Target, an N-acetyltransferase domain-containing protein from Pseudomonadota: MTGIQCLITPAWTPDVAHTLHPLDDEAAFAASFALMQQLRPHLSCPERYVAQLTRQTQQGYRLLGARDAERIVGLAGYRLQENLIYGRFVYIDDLVVTPDLQRSGLGAQLLDTVRAEALRLGCDHLVLDTGLHNALAQRFYFRCGLLSRGIHFCEDLRP

Starting design, an 84-residue minibinder: SFEPSIEAFDKYLEELKELFSNQDLSEDEVVDLVYLAFYVQYKQNGTEEEQEEFKKLTEARAKEKGLSYEEYIKELFSGDDVVQ

Folding the sequences together gives this model.
Amino acid sequence: MTGIQCLITPAWTPDVAHTLHPLDDEAAFAASFALMQQLRPHLSCPERYVAQLTRQTQQGYRLLGARDAERIVGLAGYRLQENLIYGRFVYIDDLVVTPDLQRSGLGAQLLDTVRAEALRLGCDHLVLDTGLHNALAQRFYFRCGLLSRGIHFCEDLRP
Amino acid sequence: SFEPSIEAFDKYLEELKELFSNQDLSEDEVVDLVYLAFYVQYKQNGTEEEQEEFKKLTEARAKEKGLSYEEYIKELFSGDDVVQ
Repeated sequence: MTGIQCLITPAWTPDVAHTLHPLDDEAAFAASFALMQQLRPHLSCPERYVAQLTRQTQQGYRLLGARDAERIVGLAGYRLQENLIYGRFVYIDDLVVTPDLQRSGLGAQLLDTVRAEALRLGCDHLVLDTGLHNALAQRFYFRCGLLSRGIHFCEDLRP
Repeated sequence: SFEPSIEAFDKYLEELKELFSNQDLSEDEVVDLVYLAFYVQYKQNGTEEEQEEFKKLTEARAKEKGLSYEEYIKELFSGDDVVQ
């Protein structure tokens, strides 16, 4: 099958193209905390956040950042994985854009960059989850050509 | 799993209206979200018959909004890129 962009109406053109950079050291992780906290409000300690991302990176997590001058304005965190359901795939753990740039096309730029990396790595699938009640994210992912393929179930084991 | 049919469209629409009550989307936007989801599913996985049936439904929706089919499809893919 052809690439996903052949299956949808031509995508919107970004108003501003951003340069995307790997964020791969502790200083870069620390710089990303404020924006990641907008996506993950339970994060309260920058030092624990940096330590956790460091551990995740040793297990294949990568963090992609977009900057507007010194500010980080977009983040995509993802992992190369393999299982019996998807074969080799990239899972997107985190995708967030600062509210100031919601109409800029940056979200799609981040997703497209991760998709291209997944293809370069020989992956069969690009996979993610979003909240059941998150209508705006669901709309965004449908616009990017993703399909809703399942329901995420979870149990809190340490209440 | 997402299995498209005209009957599934109506059921999914009712479920999404309930799910997204008190959310950032108007009821009209929720209807368009359902058309978007089904458009993508049928485009990627639909039979020729399913695509034709859904196109007719979509043409009626486009006409309701004063748009051609092509204009409506373009509008479904435009707008905010809120990522969460």

The site centers on the target's helix from Ala135 to Arg143, the loops on either side, and a neighboring stretch from Leu95 to Gly107. The binder meets it mainly with its first two helices and its C-terminal tail. All structures and outcomes here are model predictions, and experiments might show something different.

The binder's Leu16, in helix 1, has no steady contact with the target. What does L16K do? The candidate ranks far higher and becomes the best design so far. Lys16 hydrogen-bonds to the target's Gln138, so the gain may come from a long, polar side chain reaching a partner that leucine cannot bond with.

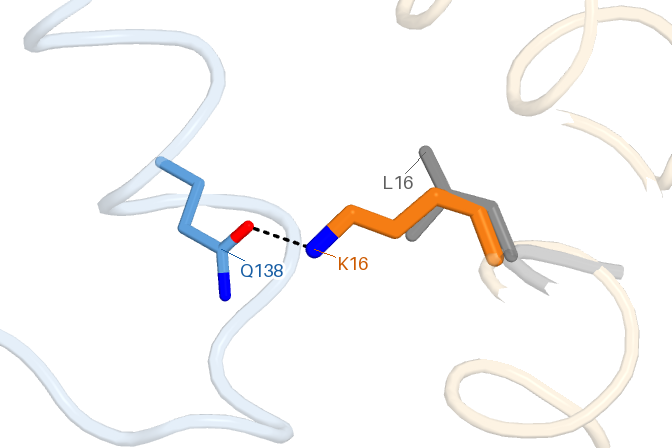
L16K is shown with the target's Gln138, with the old side chain in gray, the new one in orange and target residues in blue. Each close-up shows one of several predicted models, with close polar atoms joined by dashes; some don't hold up in repeat predictions, and the text doesn't count them.

In helix 2, the binder's Tyr35 also lacks a steady target contact. How does Y35F fare? Predicted affinity is about the same, and Tyr35 stays. Phenylalanine makes no steady contact either, suggesting that the hydroxyl matters little.

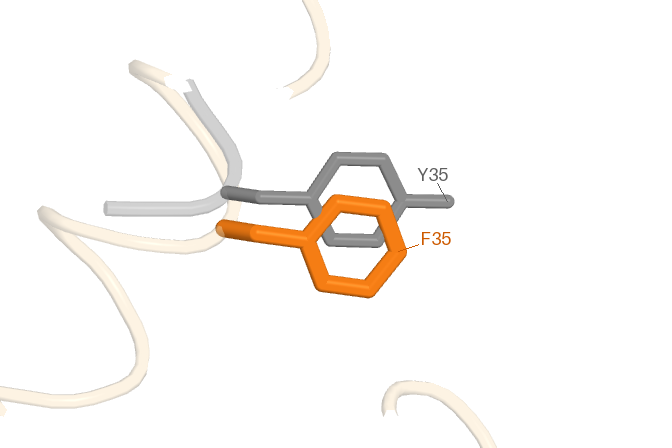
Y35F is shown, with no target residue close enough to draw.

The binder's Gln44, in helix 2, hydrogen-bonds to the backbone of the target's Gly145 and lies against Leu147. Its tail residue Val82 touches the target's Leu95 and Phe140 and bonds through its backbone to Gln102. What follows from Q44W/V82L? This candidate ranks far lower and is dropped. Trp44 touches the target's Ile4 instead, Leu82 keeps only the packing, and the binder's Asp81 now touches the target's Arg103. The lost hydrogen bonds are a plausible cause, but neither substitution can be blamed alone.

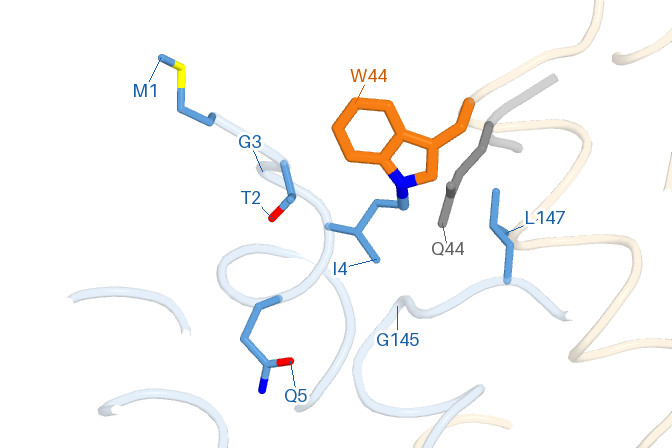
Q44W is shown with target residues including Ile4, Gly145 and Leu147.

Near the binder's N-terminus, Phe2 only grazes the target's Ser148. What is the effect of F2K? The ranking hardly moves, so Phe2 remains. Lys2 has no steady target contact, and the ring it replaces probably contributes little.

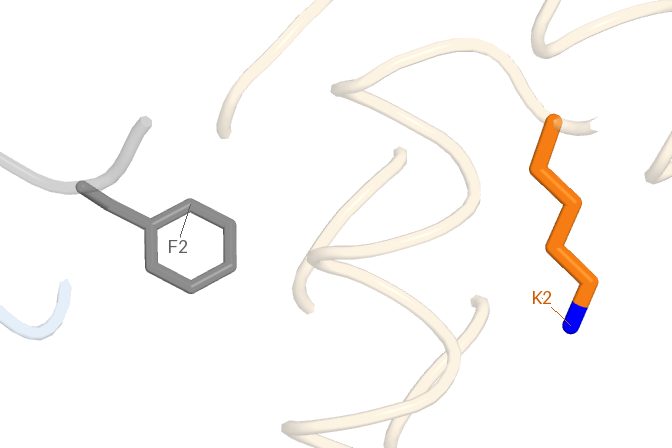
F2K is shown with the old binder laid onto the new pose and no target residue near enough to draw.

The binder's Asn45, in helix 2, just brushes the target's Leu147. What happens with N45E? Predicted affinity is higher, making this the best design so far. Glu45 rests against the target's Leu147 and forms a salt bridge with Arg149. Its extra length and negative charge likely suit this pairing of a nonpolar surface and a positive neighbor.

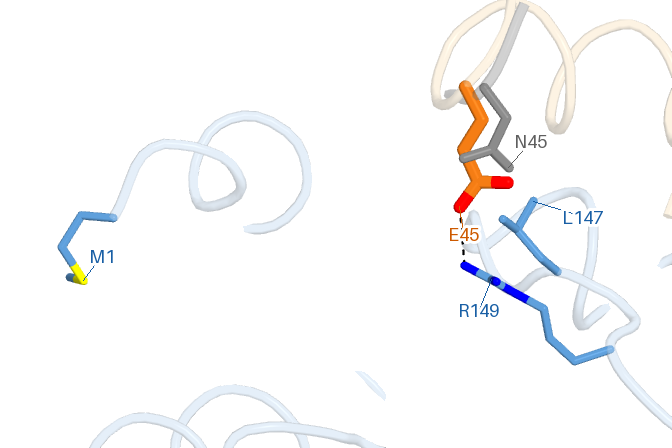
N45E is shown with the target's Met1, Leu147 and Arg149.

Leu33, in the binder's helix 2, sits against the target's Ala135, Arg139 and Phe142. How does L33I compare? It ranks about level with the best design so far and is not kept. Ile33 retains only the Arg139 contact, while the binder's Leu19 loses the target's Leu132 and its Leu25 loses Ala135 and Leu136. The contacts do not explain why these losses cost so little.

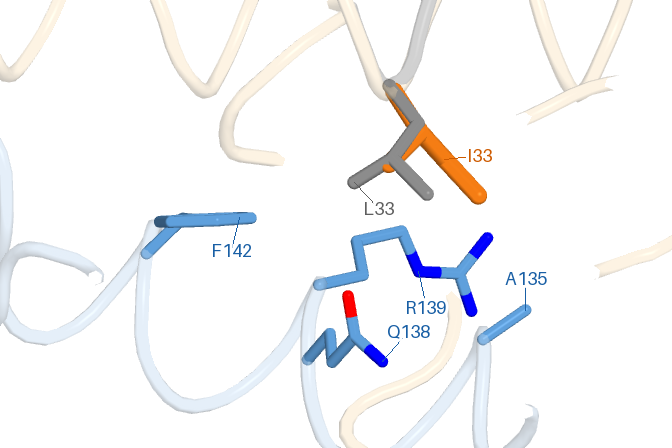
L33I is shown with the target's Ala135, Gln138, Arg139 and Phe142.

The binder's Glu27, in helix 2, has no steady target contact, and its tail residue Val83 touches the target's Leu95 and Phe140. What comes of E27D/V83P? Predicted affinity is essentially unchanged, and neither substitution is adopted here. Asp27 still has no steady partner. Pro83 adds the target's Val96 and Val97, and the binder's Phe77 reaches the target's Ile8, without an evident net benefit.

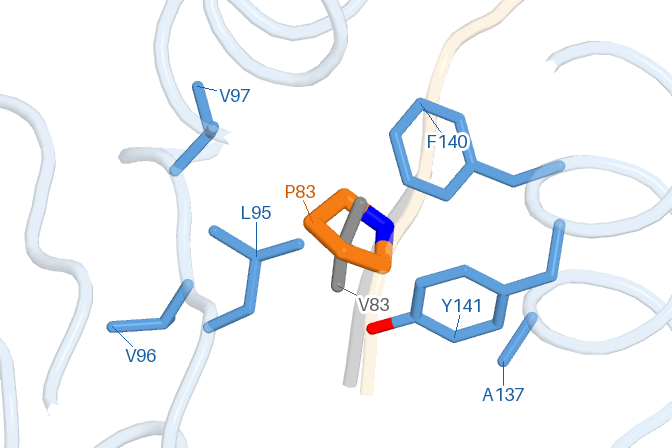
V83P is shown with target residues including Leu95, Val96, Val97 and Phe140.

With the binder's Val83 still against the target's Leu95 and Phe140, what does V83P do alone? The candidate ranks about the same, so valine stays for now. Pro83 keeps that packing, adds the target's Val96 and makes a backbone hydrogen bond to Tyr141. This nonpolar patch seems to accept either compact side chain.

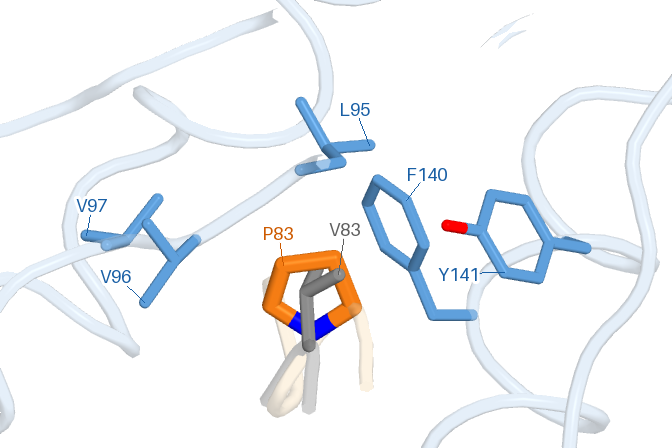
V83P is shown with the target's Leu95, Val96, Val97, Phe140 and Tyr141.

In the binder's tail, Asp81 hydrogen-bonds to the backbone of the target's Gly105, Leu106 and Gly107. It also pairs backbone to backbone with the target's Gln102 and touches Gly105 and Phe140. Where does D81L rank? It ranks lower, and Asp81 is retained. Leu81 lies against the target's Leu95, Val96, Val97, Gly107 and Phe140, while the binder's Asp80 takes over the bonds to Gly105 and Leu106. Free backbone NH groups at the start of a helix suit a carboxylate, and the new packing and substitute aspartate apparently do not make up for the original arrangement.

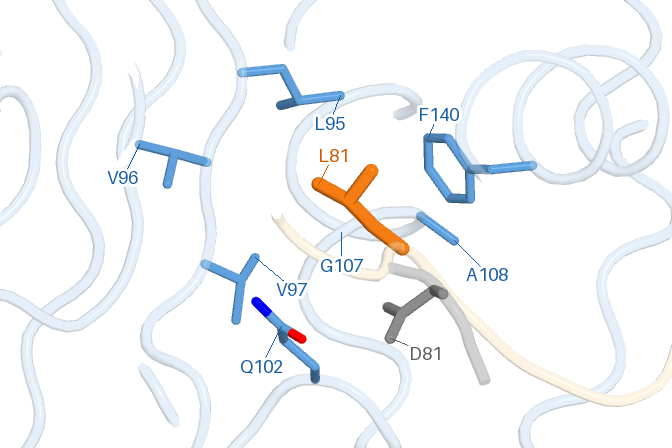
D81L is shown with target residues including Leu95, Gln102, Gly107 and Phe140.

The binder's Gln23, in the loop after helix 1, touches the target's His133, and its Leu33 touches the target's Ala135, Arg139 and Phe142. What results from Q23L/L33G? Predicted affinity is far lower, and the pair is discarded. The binder cannot be placed with confidence, so no new contacts can be read. Glycine removes a packing side chain and tends to weaken helices, but Q23L may also contribute.

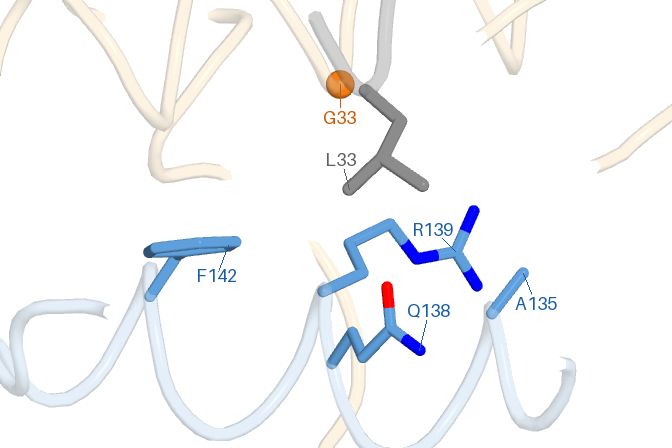
L33G is shown with the target's Ala135, Gln138, Arg139 and Phe142.

Ser78, just past the binder's helix 4, hydrogen-bonds through its backbone to the target's Arg143. How does S78E turn out? There is no real change in rank, and serine stays. Glu78 makes the same bond, probably because it does not depend on the side chain.

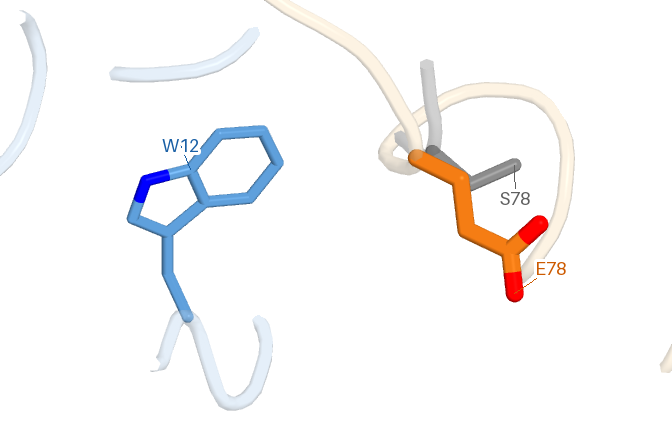
S78E is shown with the target's Trp12.

The binder's Leu36, in helix 2, nestles against the target's Arg139, Phe142 and Arg143. What does L36F bring? The candidate ranks far lower and is set aside. Its position on the target is too uncertain to assign contacts. A rigid aromatic ring may be too bulky for the space leucine fills.

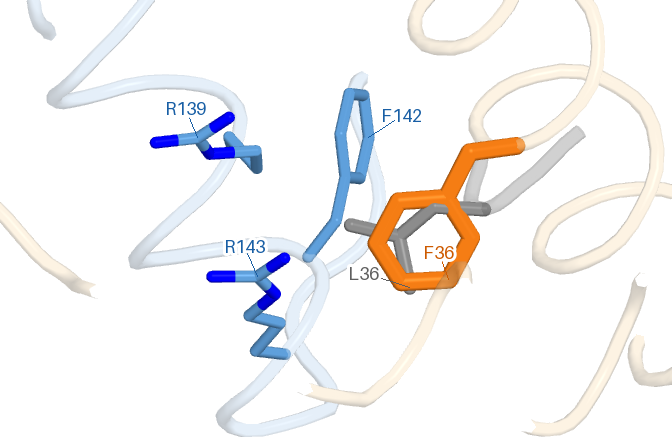
L36F is shown with the target's Arg139, Phe142 and Arg143.

Tyr12, in the binder's helix 1, has no steady target contact. What happens with Y12L? Predicted affinity is lower, so Tyr12 is kept. Leu12 has no steady contact either, and the interface offers no explanation. Tyrosine may help support the binder's own fold.

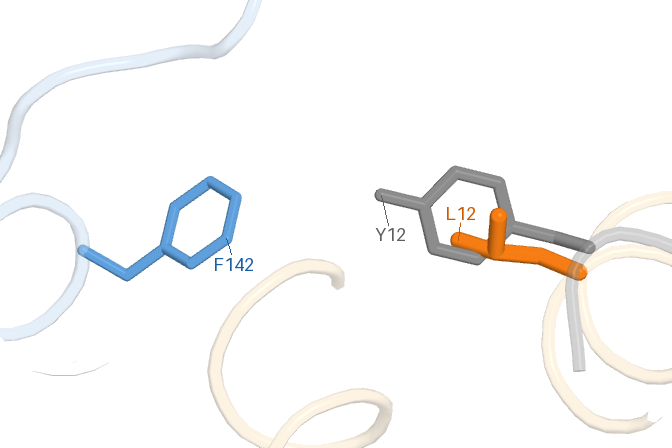
Y12L is shown with the target's Phe142.

The binder's Phe38, in helix 2, has no steady target contact, while its Val83 touches the target's Leu95 and Phe140. How does F38K/V83P fare? It ranks higher, and both substitutions enter the best design so far. Lys38 makes no steady contact. Pro83 adds the target's Val96 and Val97 and a backbone bond to Tyr141, and the binder's Asp81 gains packing with the target's Gly107. Since V83P alone makes little difference, F38K probably matters, by itself or together with proline, though the contacts do not show how.

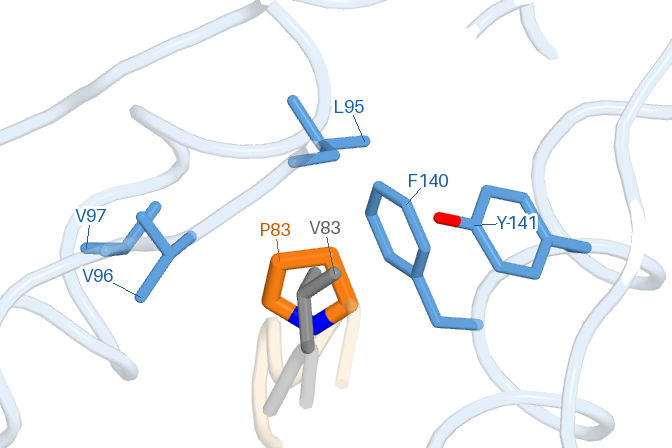
V83P is shown with the target's Leu95, Val96, Val97, Phe140 and Tyr141.

In helix 1, the binder's Leu19 rests on the target's Leu132. What is the effect of L19N? Predicted affinity is lower, and leucine stays. Asn19 touches the target's His133 and bonds to it through the backbone, but leaves Leu132. A small polar side chain seems a poor replacement beside this nonpolar partner.

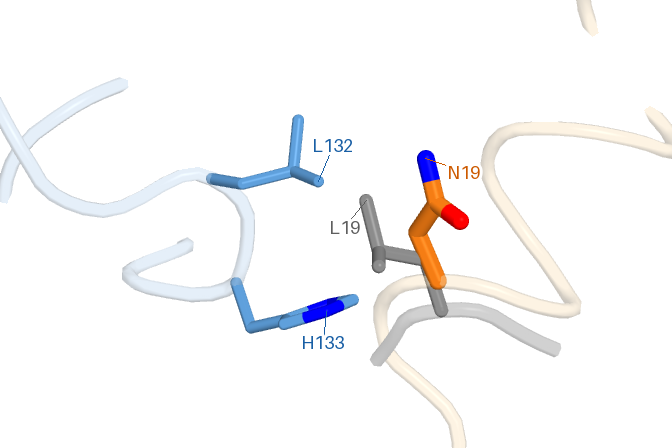
L19N is shown with the target's Leu132 and His133.

The binder's Leu19 touches the target's Leu132, and the backbone of its Ser78 bonds to the target's Arg143. What does L19N/S78E do? This candidate ranks lower and is not carried forward. Asn19 again trades the target's Leu132 for a backbone bond to His133. Glu78 keeps the Arg143 bond, while the binder's Pro83 loses its bond to the target's Tyr141. The separate substitutions point to L19N as the likelier cause.

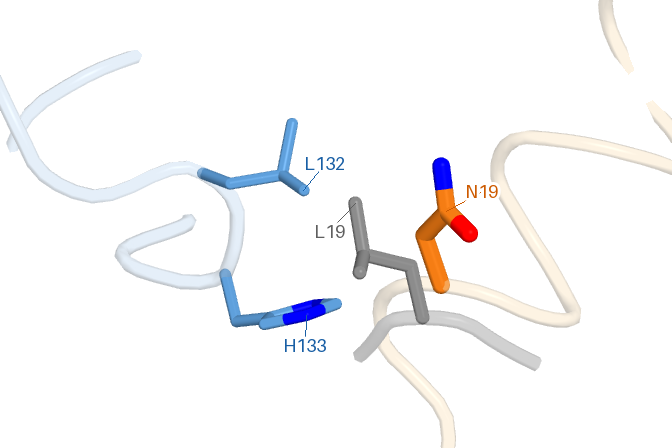
L19N is shown beside the target's Leu132 and His133.

The best design overall carries L16K/F38K/N45E/V83P. It ranks far higher than the start, and its interface is predicted with confidence.

Final design: SFEPSIEAFDKYLEEKKELFSNQDLSEDEVVDLVYLAKYVQYKQEGTEEEQEEFKKLTEARAKEKGLSYEEYIKELFSGDDVPQ

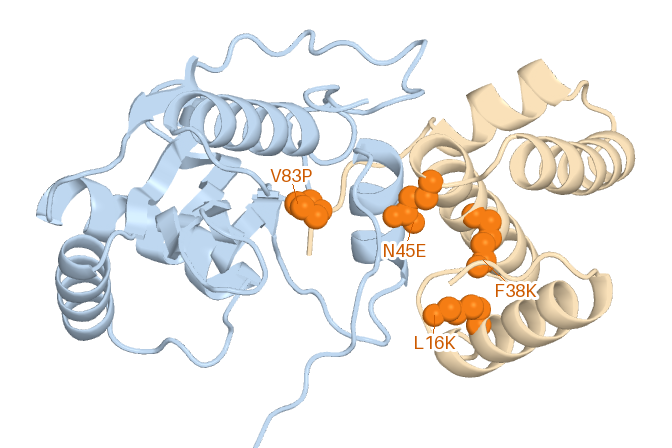
The final complex is shown with the target in pale blue, the binder in pale orange and the side chains that differ from the start as orange spheres.

Against this target, the predictions favor nonpolar packing bordered by well-placed polar groups. The binder's Leu33, Leu36 and Ala37 cover the target's helix around Phe142, with leucine strongly preferred to phenylalanine at 36 and isoleucine tolerated at 33. The binder's Leu19, Phe20 and Leu25 extend this surface over the target's Leu132 to Leu136. Binder position 45 favors glutamate facing the target's Arg149, next to the binder's Gln44 on the target's Gly145 backbone. Lysine is favored at binder position 16, although its bond to the target's Gln138 is not a steady feature of the final model.

In the binder's tail, the predictions favor aspartate at 81 for the target's backbone around Gly107, and valine or proline at 83 for the target's Leu95 and Phe140. Binder backbone groups at 76, 78 and 80 hold the target's Arg143. Away from steady contacts, the binder's Tyr12 is worth keeping, and Lys38 is favored alongside Pro83. The predictions argue against aromatic bulk at binder position 36, asparagine at 19, leucine at 12 or 81, and the pairs Q44W/V82L and Q23L/L33G.